The target is the plasmid stabilization system protein from Planctomycetia.

Target sequence: MPRSPRFHPLFTVDVLQSADWYESKAVGLGVGFTHEVETGIEALLSDPERRSNFHYGFRYWPIQRFPHLILYDVTPSEVLLFGVMHPSQEPSQWIARLG

Starting nanobody, numbered sequentially rather than by an antibody scheme: EVQLVESGGGLVQPGGSLTLSCAASGSIAGLGVMAWYRQAPGKKRELVAGILEAGITFYMDSVKGRFTISRDNAKNSVYLQMNSLRAEDTAVYYCAAHRLSGIRLTSYWGQGTLVTVSS

The predicted pose of the binder on its target:
Amino acid sequence: MPRSPRFHPLFTVDVLQSADWYESKAVGLGVGFTHEVETGIEALLSDPERRSNFHYGFRYWPIQRFPHLILYDVTPSEVLLFGVMHPSQEPSQWIARLG
Amino acid sequence: EVQLVESGGGLVQPGGSLTLSCAASGSIAGLGVMAWYRQAPGKKRELVAGILEAGITFYMDSVKGRFTISRDNAKNSVYLQMNSLRAEDTAVYYCAAHRLSGIRLTSYWGQGTLVTVSS
Repeated sequence: MPRSPRFHPLFTVDVLQSADWYESKAVGLGVGFTHEVETGIEALLSDPERRSNFHYGFRYWPIQRFPHLILYDVTPSEVLLFGVMHPSQEPSQWIARLG
Repeated sequence: EVQLVESGGGLVQPGGSLTLSCAASGSIAGLGVMAWYRQAPGKKRELVAGILEAGITFYMDSVKGRFTISRDNAKNSVYLQMNSLRAEDTAVYYCAAHRLSGIRLTSYWGQGTLVTVSS
């Protein structure tokens, strides 16, 4: 049952800010972070209901190699990609993205 | 493919102002974040400011209120107005475009323009 992805406008900003932080720690680490986010999106789009919805109305998809979570939800026709969050961050700014 | 060319770097005194320009050679219309990064001597590159196609902007904390990013879609150009410059703003400034196409994030980088803030 293929669903179309729909990105919140700030999704890319989340990715850029984290990638920038990782690149400041080691050359290539930010590129690696971005790659793992893409891989995570591919995986969640193939089976978007595999993860339970259990906090604040989001589903959470962990990405490989990094502690970050892709925040998303599903409708009958779409996968709604709200952002990328480190689990130590206060979720309020991402909760505000629920429309 | 998009090529980005920065201009406007130079030597300026503390408290001064400078405007950086970034011209794109190809289409950046439709999708993307245009951003400025900087790399100071002895430091790693950092994200300074960005602007979404819809006009939403974001800034690192140390430049808020002093720097303003803007874009001109007709010219495929992005600008960084830098006011109240400080010695710590000395860096090579890089323009970048970040395009999300489907799920793939593709980034394009300019060659950099040097800004030196020195009395």

All structures and outcomes here are computed, so a prediction rather than an experiment decides how each variant ranks.

Trial 1. What happens when L105T puts a threonine in the binder's CDR3?

Result: The variant scores below the starting design, which remains the current lead. Binder L105 makes a backbone hydrogen bond to target E38, whereas the threonine variant has no reliably predicted binding mode. A backbone bond does not in itself require leucine, so the longer, nonpolar side chain may help hold the loop where that bond can form.

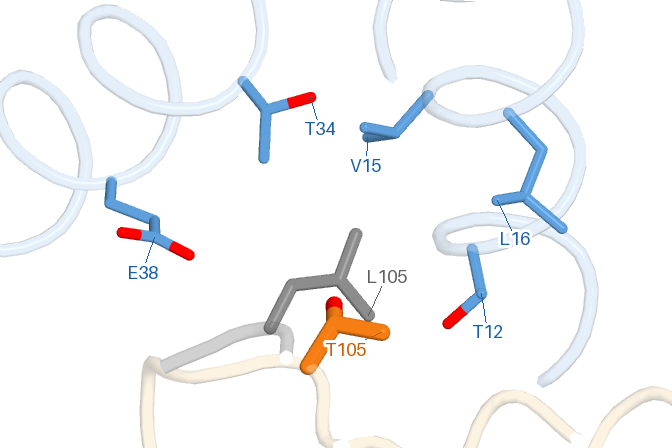
L105T is shown with the old side chain in gray, the new one in orange, and target T12, V15, L16, T34 and E38 in blue. The close-ups each come from a single predicted structure, whose polar contacts are dashed; only those that persist from model to model count as bonds in the text.

Trial 2. How does the binder fare with H98Y, near the start of CDR3?

Result: The predicted loss is large. Binder H98 rests against L16 on a target helix, and with tyrosine the complex cannot be modelled with confidence. Both side chains are aromatic, but tyrosine is longer and has different hydrogen-bonding groups, so it may not fit the space that histidine occupies.

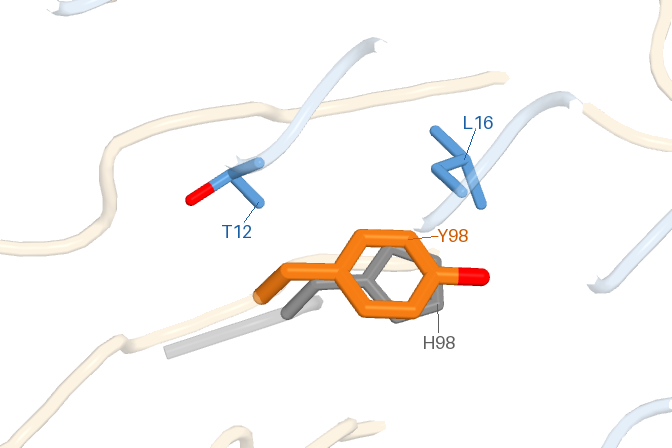
H98Y is shown with target T12 and L16.

Trial 3. What does an asparagine in CDR3, L105N, do?

Result: It underperforms in silico by a wide margin. The current lead has a backbone hydrogen bond from this position to target E38, but the variant's placement is too uncertain to trace it. Asparagine is close to leucine in shape yet polar, which suggests that nonpolar character matters here.

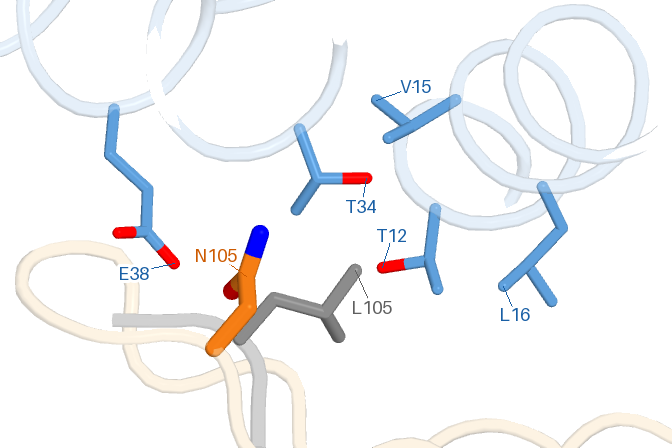
L105N is laid onto the earlier design's pose, with target V15, L16, T34 and E38 among the residues drawn.

Trial 4. What follows from L100V, which shortens a CDR3 side chain by one carbon?

Result: The variant scores far below the current lead. Binder L100 lies against F7 on a target strand, and no dependable complex emerges with valine. Since both residues are hydrophobic, a plausible explanation is that valine is too short to reach the aromatic ring.

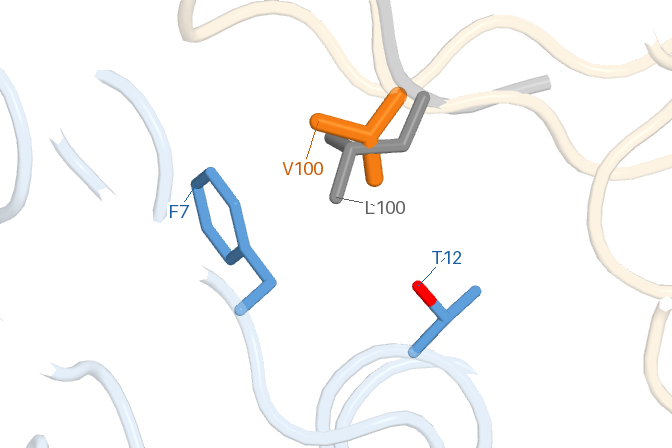
L100V is shown beside target F7 and T12.

Trial 5. How does V33Y, in CDR1, compare with the current lead?

Result: It brings a large predicted loss. Binder V33 nestles against T12 and L16, a turn apart on a target helix, while the tyrosine variant cannot be placed with confidence. A compact hydrophobic residue suits such a close approach, and a bulky ring probably crowds the helix.

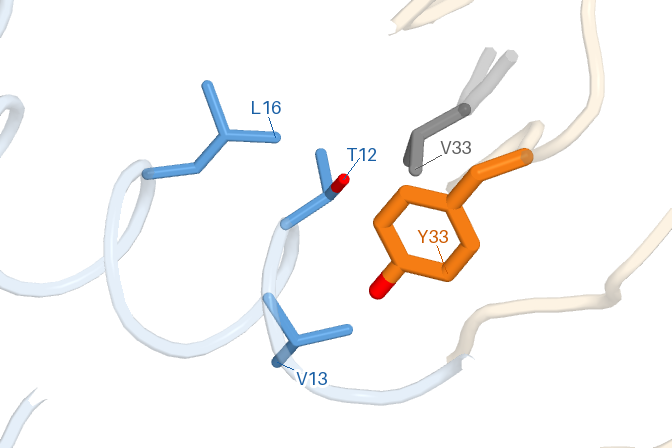
V33Y is shown with target T12, V13 and L16.

Trial 6. What is the effect of G32D, at the neighbouring CDR1 position?

Result: This variant outperforms the starting design in silico and becomes the current lead. Neither glycine nor aspartate holds a consistent contact with the target in this comparison, so the contacts do not explain the gain. One possibility is that replacing a flexible glycine steadies the loop that carries binder V33.

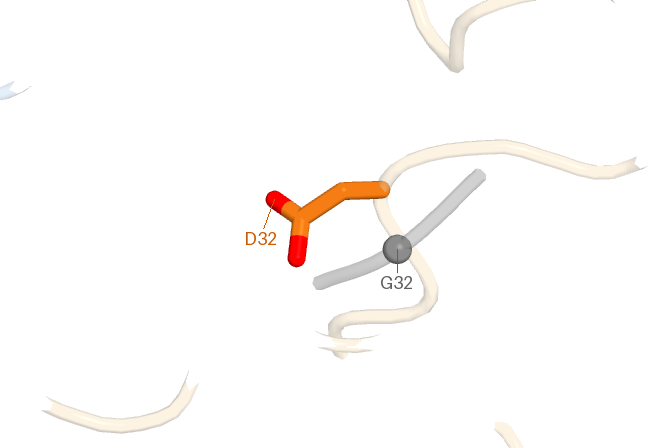
G32D is shown with no target residue near enough to be drawn.

Trial 7. With G32D carried forward, what does F58L do in CDR2?

Result: It scores far below the current lead. Binder F58 covers V13 on the target helix, and with leucine the predicted arrangement becomes unreliable. Leucine keeps the position hydrophobic, so the size or flat face of the phenyl ring seems to be what counts.

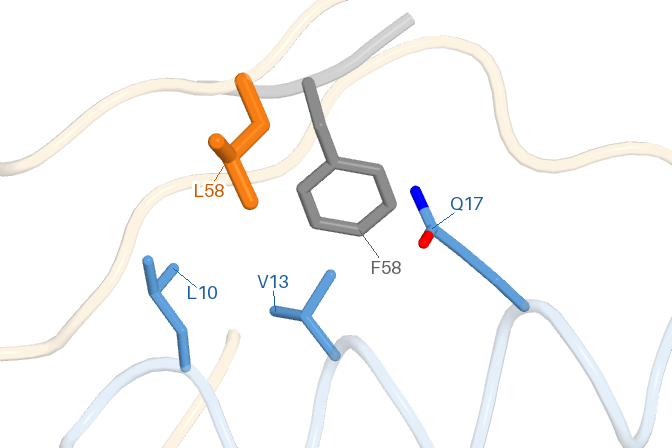
F58L is shown with target L10, V13 and Q17.

Trial 8. How does the design respond to A54D, also in CDR2?

Result: The substitution gives a predicted gain, and the current lead now carries G32D/A54D. Binder position 54 has no persistent contact with the target before or after, which leaves the cause open. A polar side chain may simply suit this part of the loop better than a methyl group.

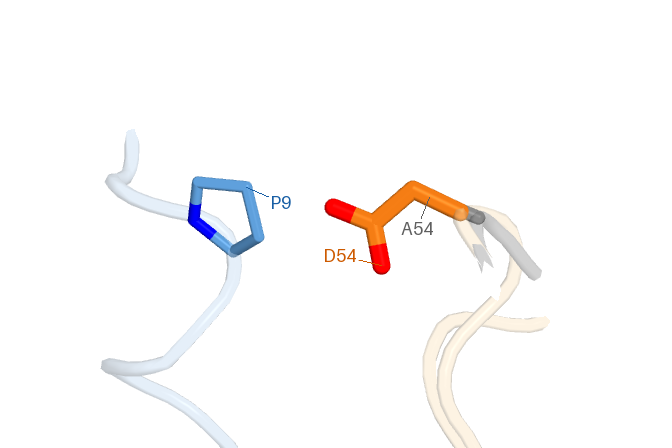
A54D is shown near target P9.

Trial 9. What does H98Y do once both aspartates are in place?

Result: It again underperforms heavily in silico. Binder H98 still meets target L16 in the current lead, and the tyrosine variant again lacks a trustworthy placement. The same outcome in two backgrounds supports the idea that tyrosine fits this site poorly.

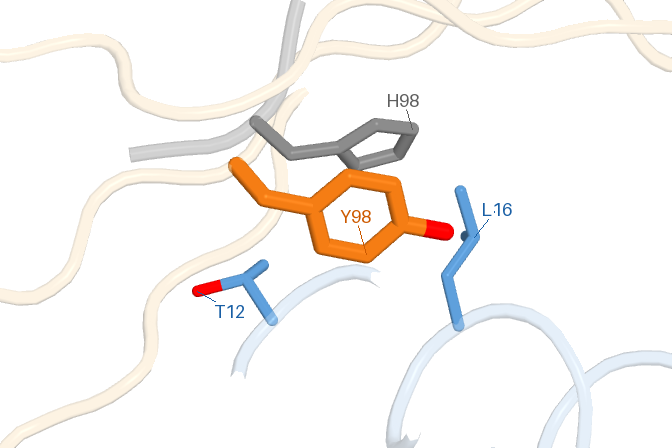
H98Y is drawn alongside target T12 and L16.

Trial 10. And how does L105N fare in the G32D/A54D background?

Result: The predicted loss is again large. Binder L105 now leans on target T34 as well as making its backbone hydrogen bond to target E38, while the asparagine variant yields no well-defined complex. The contact with target T34 suggests a direct role for leucine's nonpolar surface, which an amide would fill poorly.

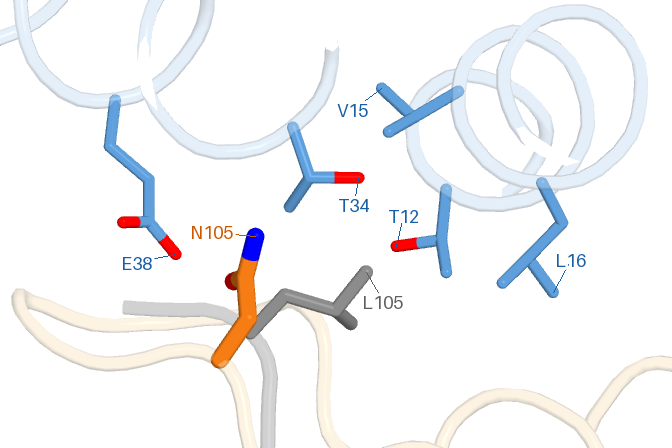
L105N is overlaid on the earlier design's pose, with target T12, V15, L16, T34 and E38.

Trial 11. What happens when F58V places a valine in CDR2?

Result: The variant falls far below the current lead in silico. The substitution removes the ring that lies against target V13, and the binder's position becomes uncertain. Valine offers even less surface than leucine, consistent with a need for a broad hydrophobic side chain here.

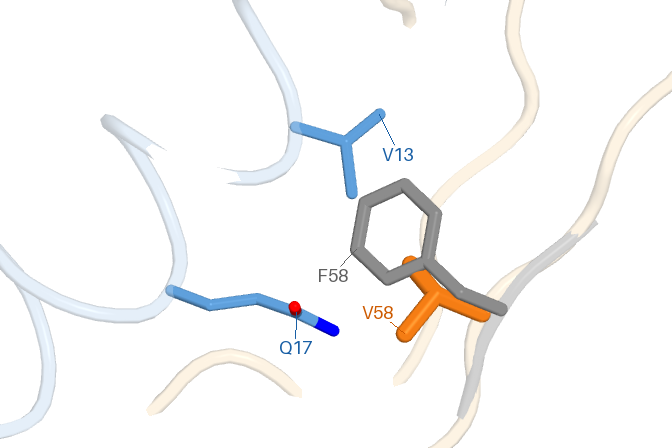
F58V is laid onto the earlier design's pose, beside target V13 and Q17.

Trial 12. What comes of I103A, which cuts a CDR3 side chain down to a methyl group?

Result: The predicted gain is large, and G32D/A54D/I103A becomes the current lead. Alanine touches the same helical target residues as isoleucine, I41 and E42, and binder L100 picks up a contact with target F11. The smaller side chain may let CDR3 settle closer to the target. Removing hydrophobic bulk at one position can thus go with more packing at another.

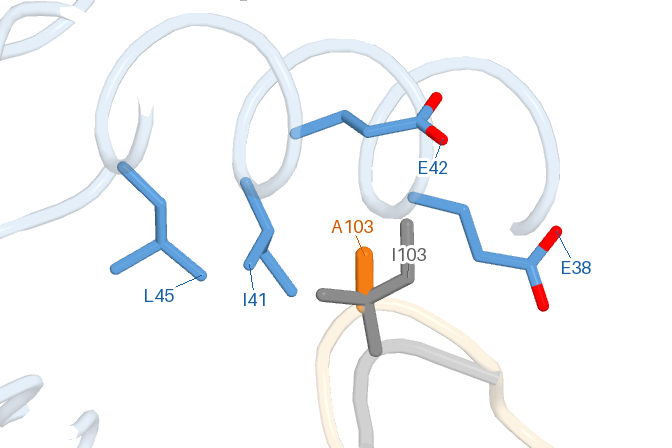
I103A is shown with target E38, I41, E42 and L45.

Trial 13. How does D54E, which lengthens an acidic side chain in CDR2, compare?

Result: It scores about level with the current lead and is not kept. Glutamate reaches P9 in a target loop, where aspartate has no lasting contact. The added contact brings no evident benefit, perhaps because it is offset by the cost of restraining a more flexible side chain.

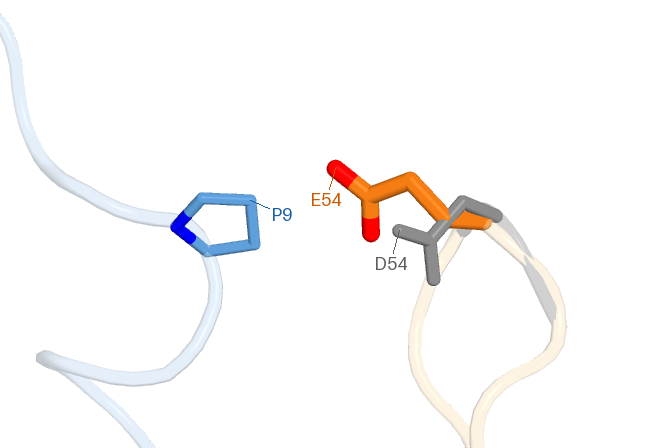
D54E is shown next to target P9.

Trial 14. What does F58N, an amide in place of the CDR2 ring, do?

Result: It produces a large predicted loss. Asparagine still touches target V13, but the interface shifts elsewhere. Binder K44 loses the contacts it has in the current lead with target A26 and V27, and binder L47 loses target Q17, while binder L52 gains target L10. The ring may therefore help set the angle at which the nanobody's framework meets the target.

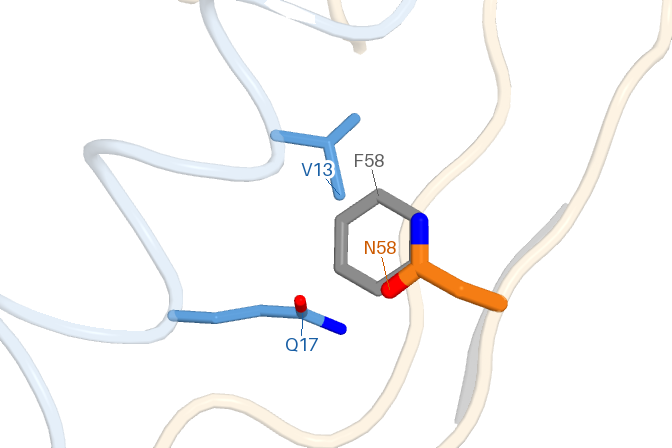
F58N is shown with target V13 and Q17.

Trial 15. How does a glutamine in CDR3, L105Q, fare?

Result: The variant scores far below the current lead. Leucine provides packing against target T34 and a backbone hydrogen bond to target E38, and the glutamine complex is too uncertain to show either. Threonine, asparagine and glutamine differ in length but all underperform, which points to their polarity as the likely problem.

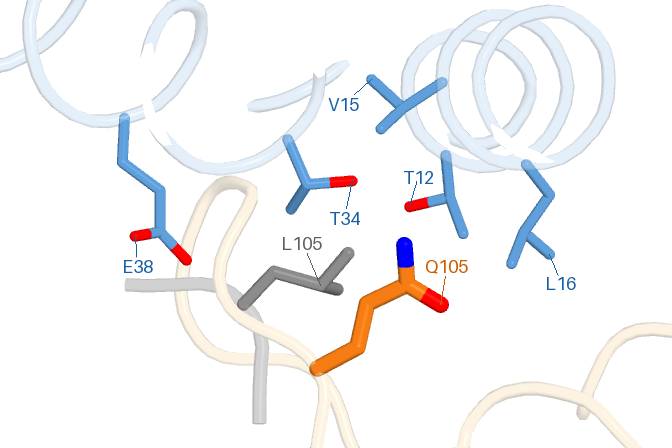
L105Q is shown among target T12, V15, L16, T34 and E38.

Trial 16. What is the effect of L100I, which moves the branch point of a CDR3 side chain?

Result: The prediction is essentially unchanged, and the current lead keeps leucine. Isoleucine sits against target F7 and F11 just as leucine does. It branches next to the backbone like valine, so the loss with L100V more likely reflects length than branching, although that trial uses a different background.

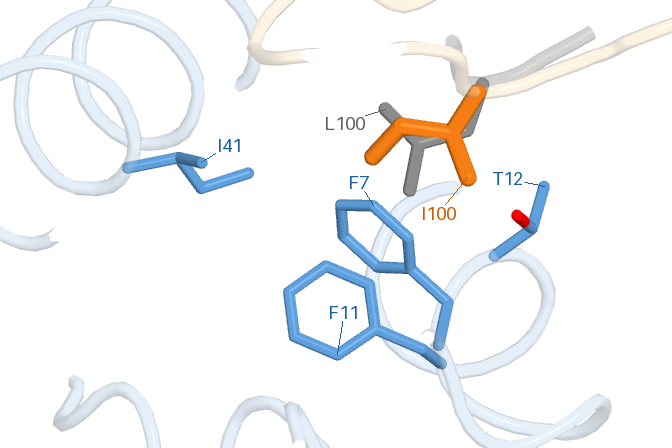
L100I is shown with target F7, F11, T12 and I41.

Trial 17. What happens when D54N removes a negative charge from CDR2?

Result: The two designs score about the same, so aspartate stays. Asparagine only grazes target P9, and aspartate has no regular partner on the target. With aspartate, glutamate and asparagine all comparable, the earlier gain over alanine seems to owe more to polarity than to charge.

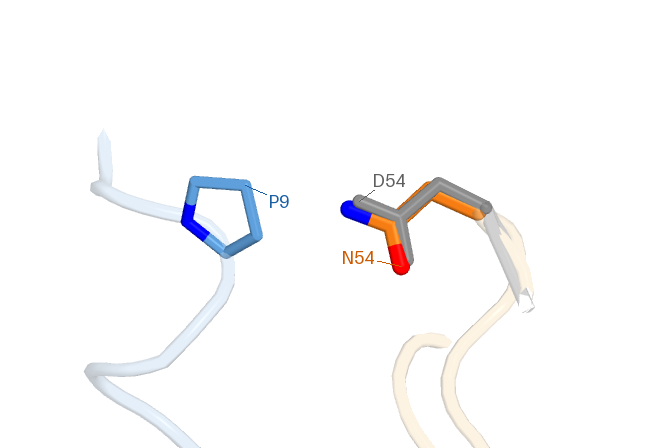
D54N is shown near target P9.

Trial 18. How does the binder respond to an aromatic ring in CDR3, L100Y?

Result: There is no clear predicted gain or loss, and the current lead stands. Tyrosine keeps the contacts with target F7 and F11 and extends to target T12, V15 and I41, but binder L105 loses its backbone hydrogen bond to target E38. The ring may nudge the loop, so that the wider packing and the lost bond roughly cancel.

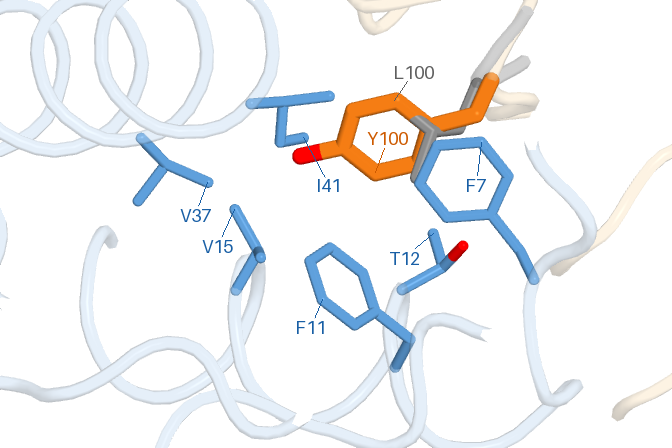
L100Y is shown with target F7, F11, T12, V15, V37 and I41.

The highest-ranked design of the series carries G32D/A54D/I103A. It scores far above the starting design, and its interface is predicted with confidence.

Final sequence: EVQLVESGGGLVQPGGSLTLSCAASGSIAGLDVMAWYRQAPGKKRELVAGILEDGITFYMDSVKGRFTISRDNAKNSVYLQMNSLRAEDTAVYYCAAHRLSGARLTSYWGQGTLVTVSS

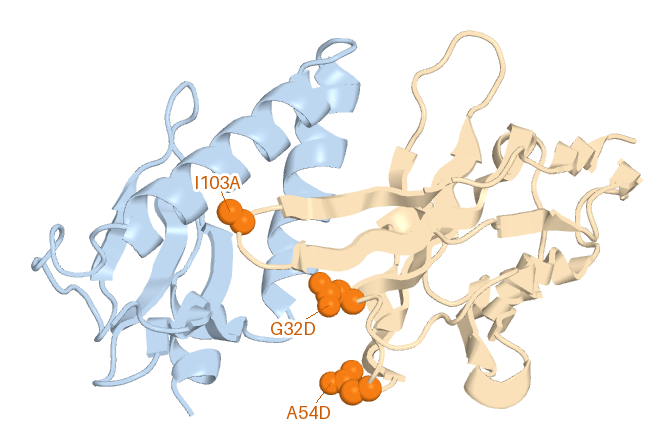
The whole final complex is shown with the target in pale blue, the binder in pale orange and the side chains of G32D/A54D/I103A as orange spheres.

Against this target, the predictions favor a binder that lays mostly nonpolar side chains along the helix bearing T12, V13 and L16. Binder V33 meets target T12 and L16, binder H98 meets target L16, binder F58 covers target V13, and binder L52 touches target P9 and V13. The framework extends this surface: binder L47 lies against target L16, Q17 and D20, with a backbone hydrogen bond to the last, and binder K44 reaches target S24, A26 and V27. Binder positions 44, 47 and 52 are not varied, so their preferences are unknown. Among the residues compared, the binder does best with a compact valine at 33, histidine at 98 and a phenyl ring at 58.

Further along CDR3, the predictions favor a side chain at least as large as leucine at binder position 100, facing target F7 and F11. They prefer a small alanine at binder position 103, against target I41 and E42, and a nonpolar leucine at binder position 105, beside target T34 and E38. At the margins, aspartate is preferred to glycine at binder position 32, and in the final model it touches and hydrogen-bonds to target T12. A polar residue suits binder position 54, whether acidic or neutral.

The binder changes that the predictions argue against are tyrosine at 33 or 98, a smaller non-aromatic residue at 58, valine at 100, the bulk of isoleucine at 103 and a polar side chain at 105.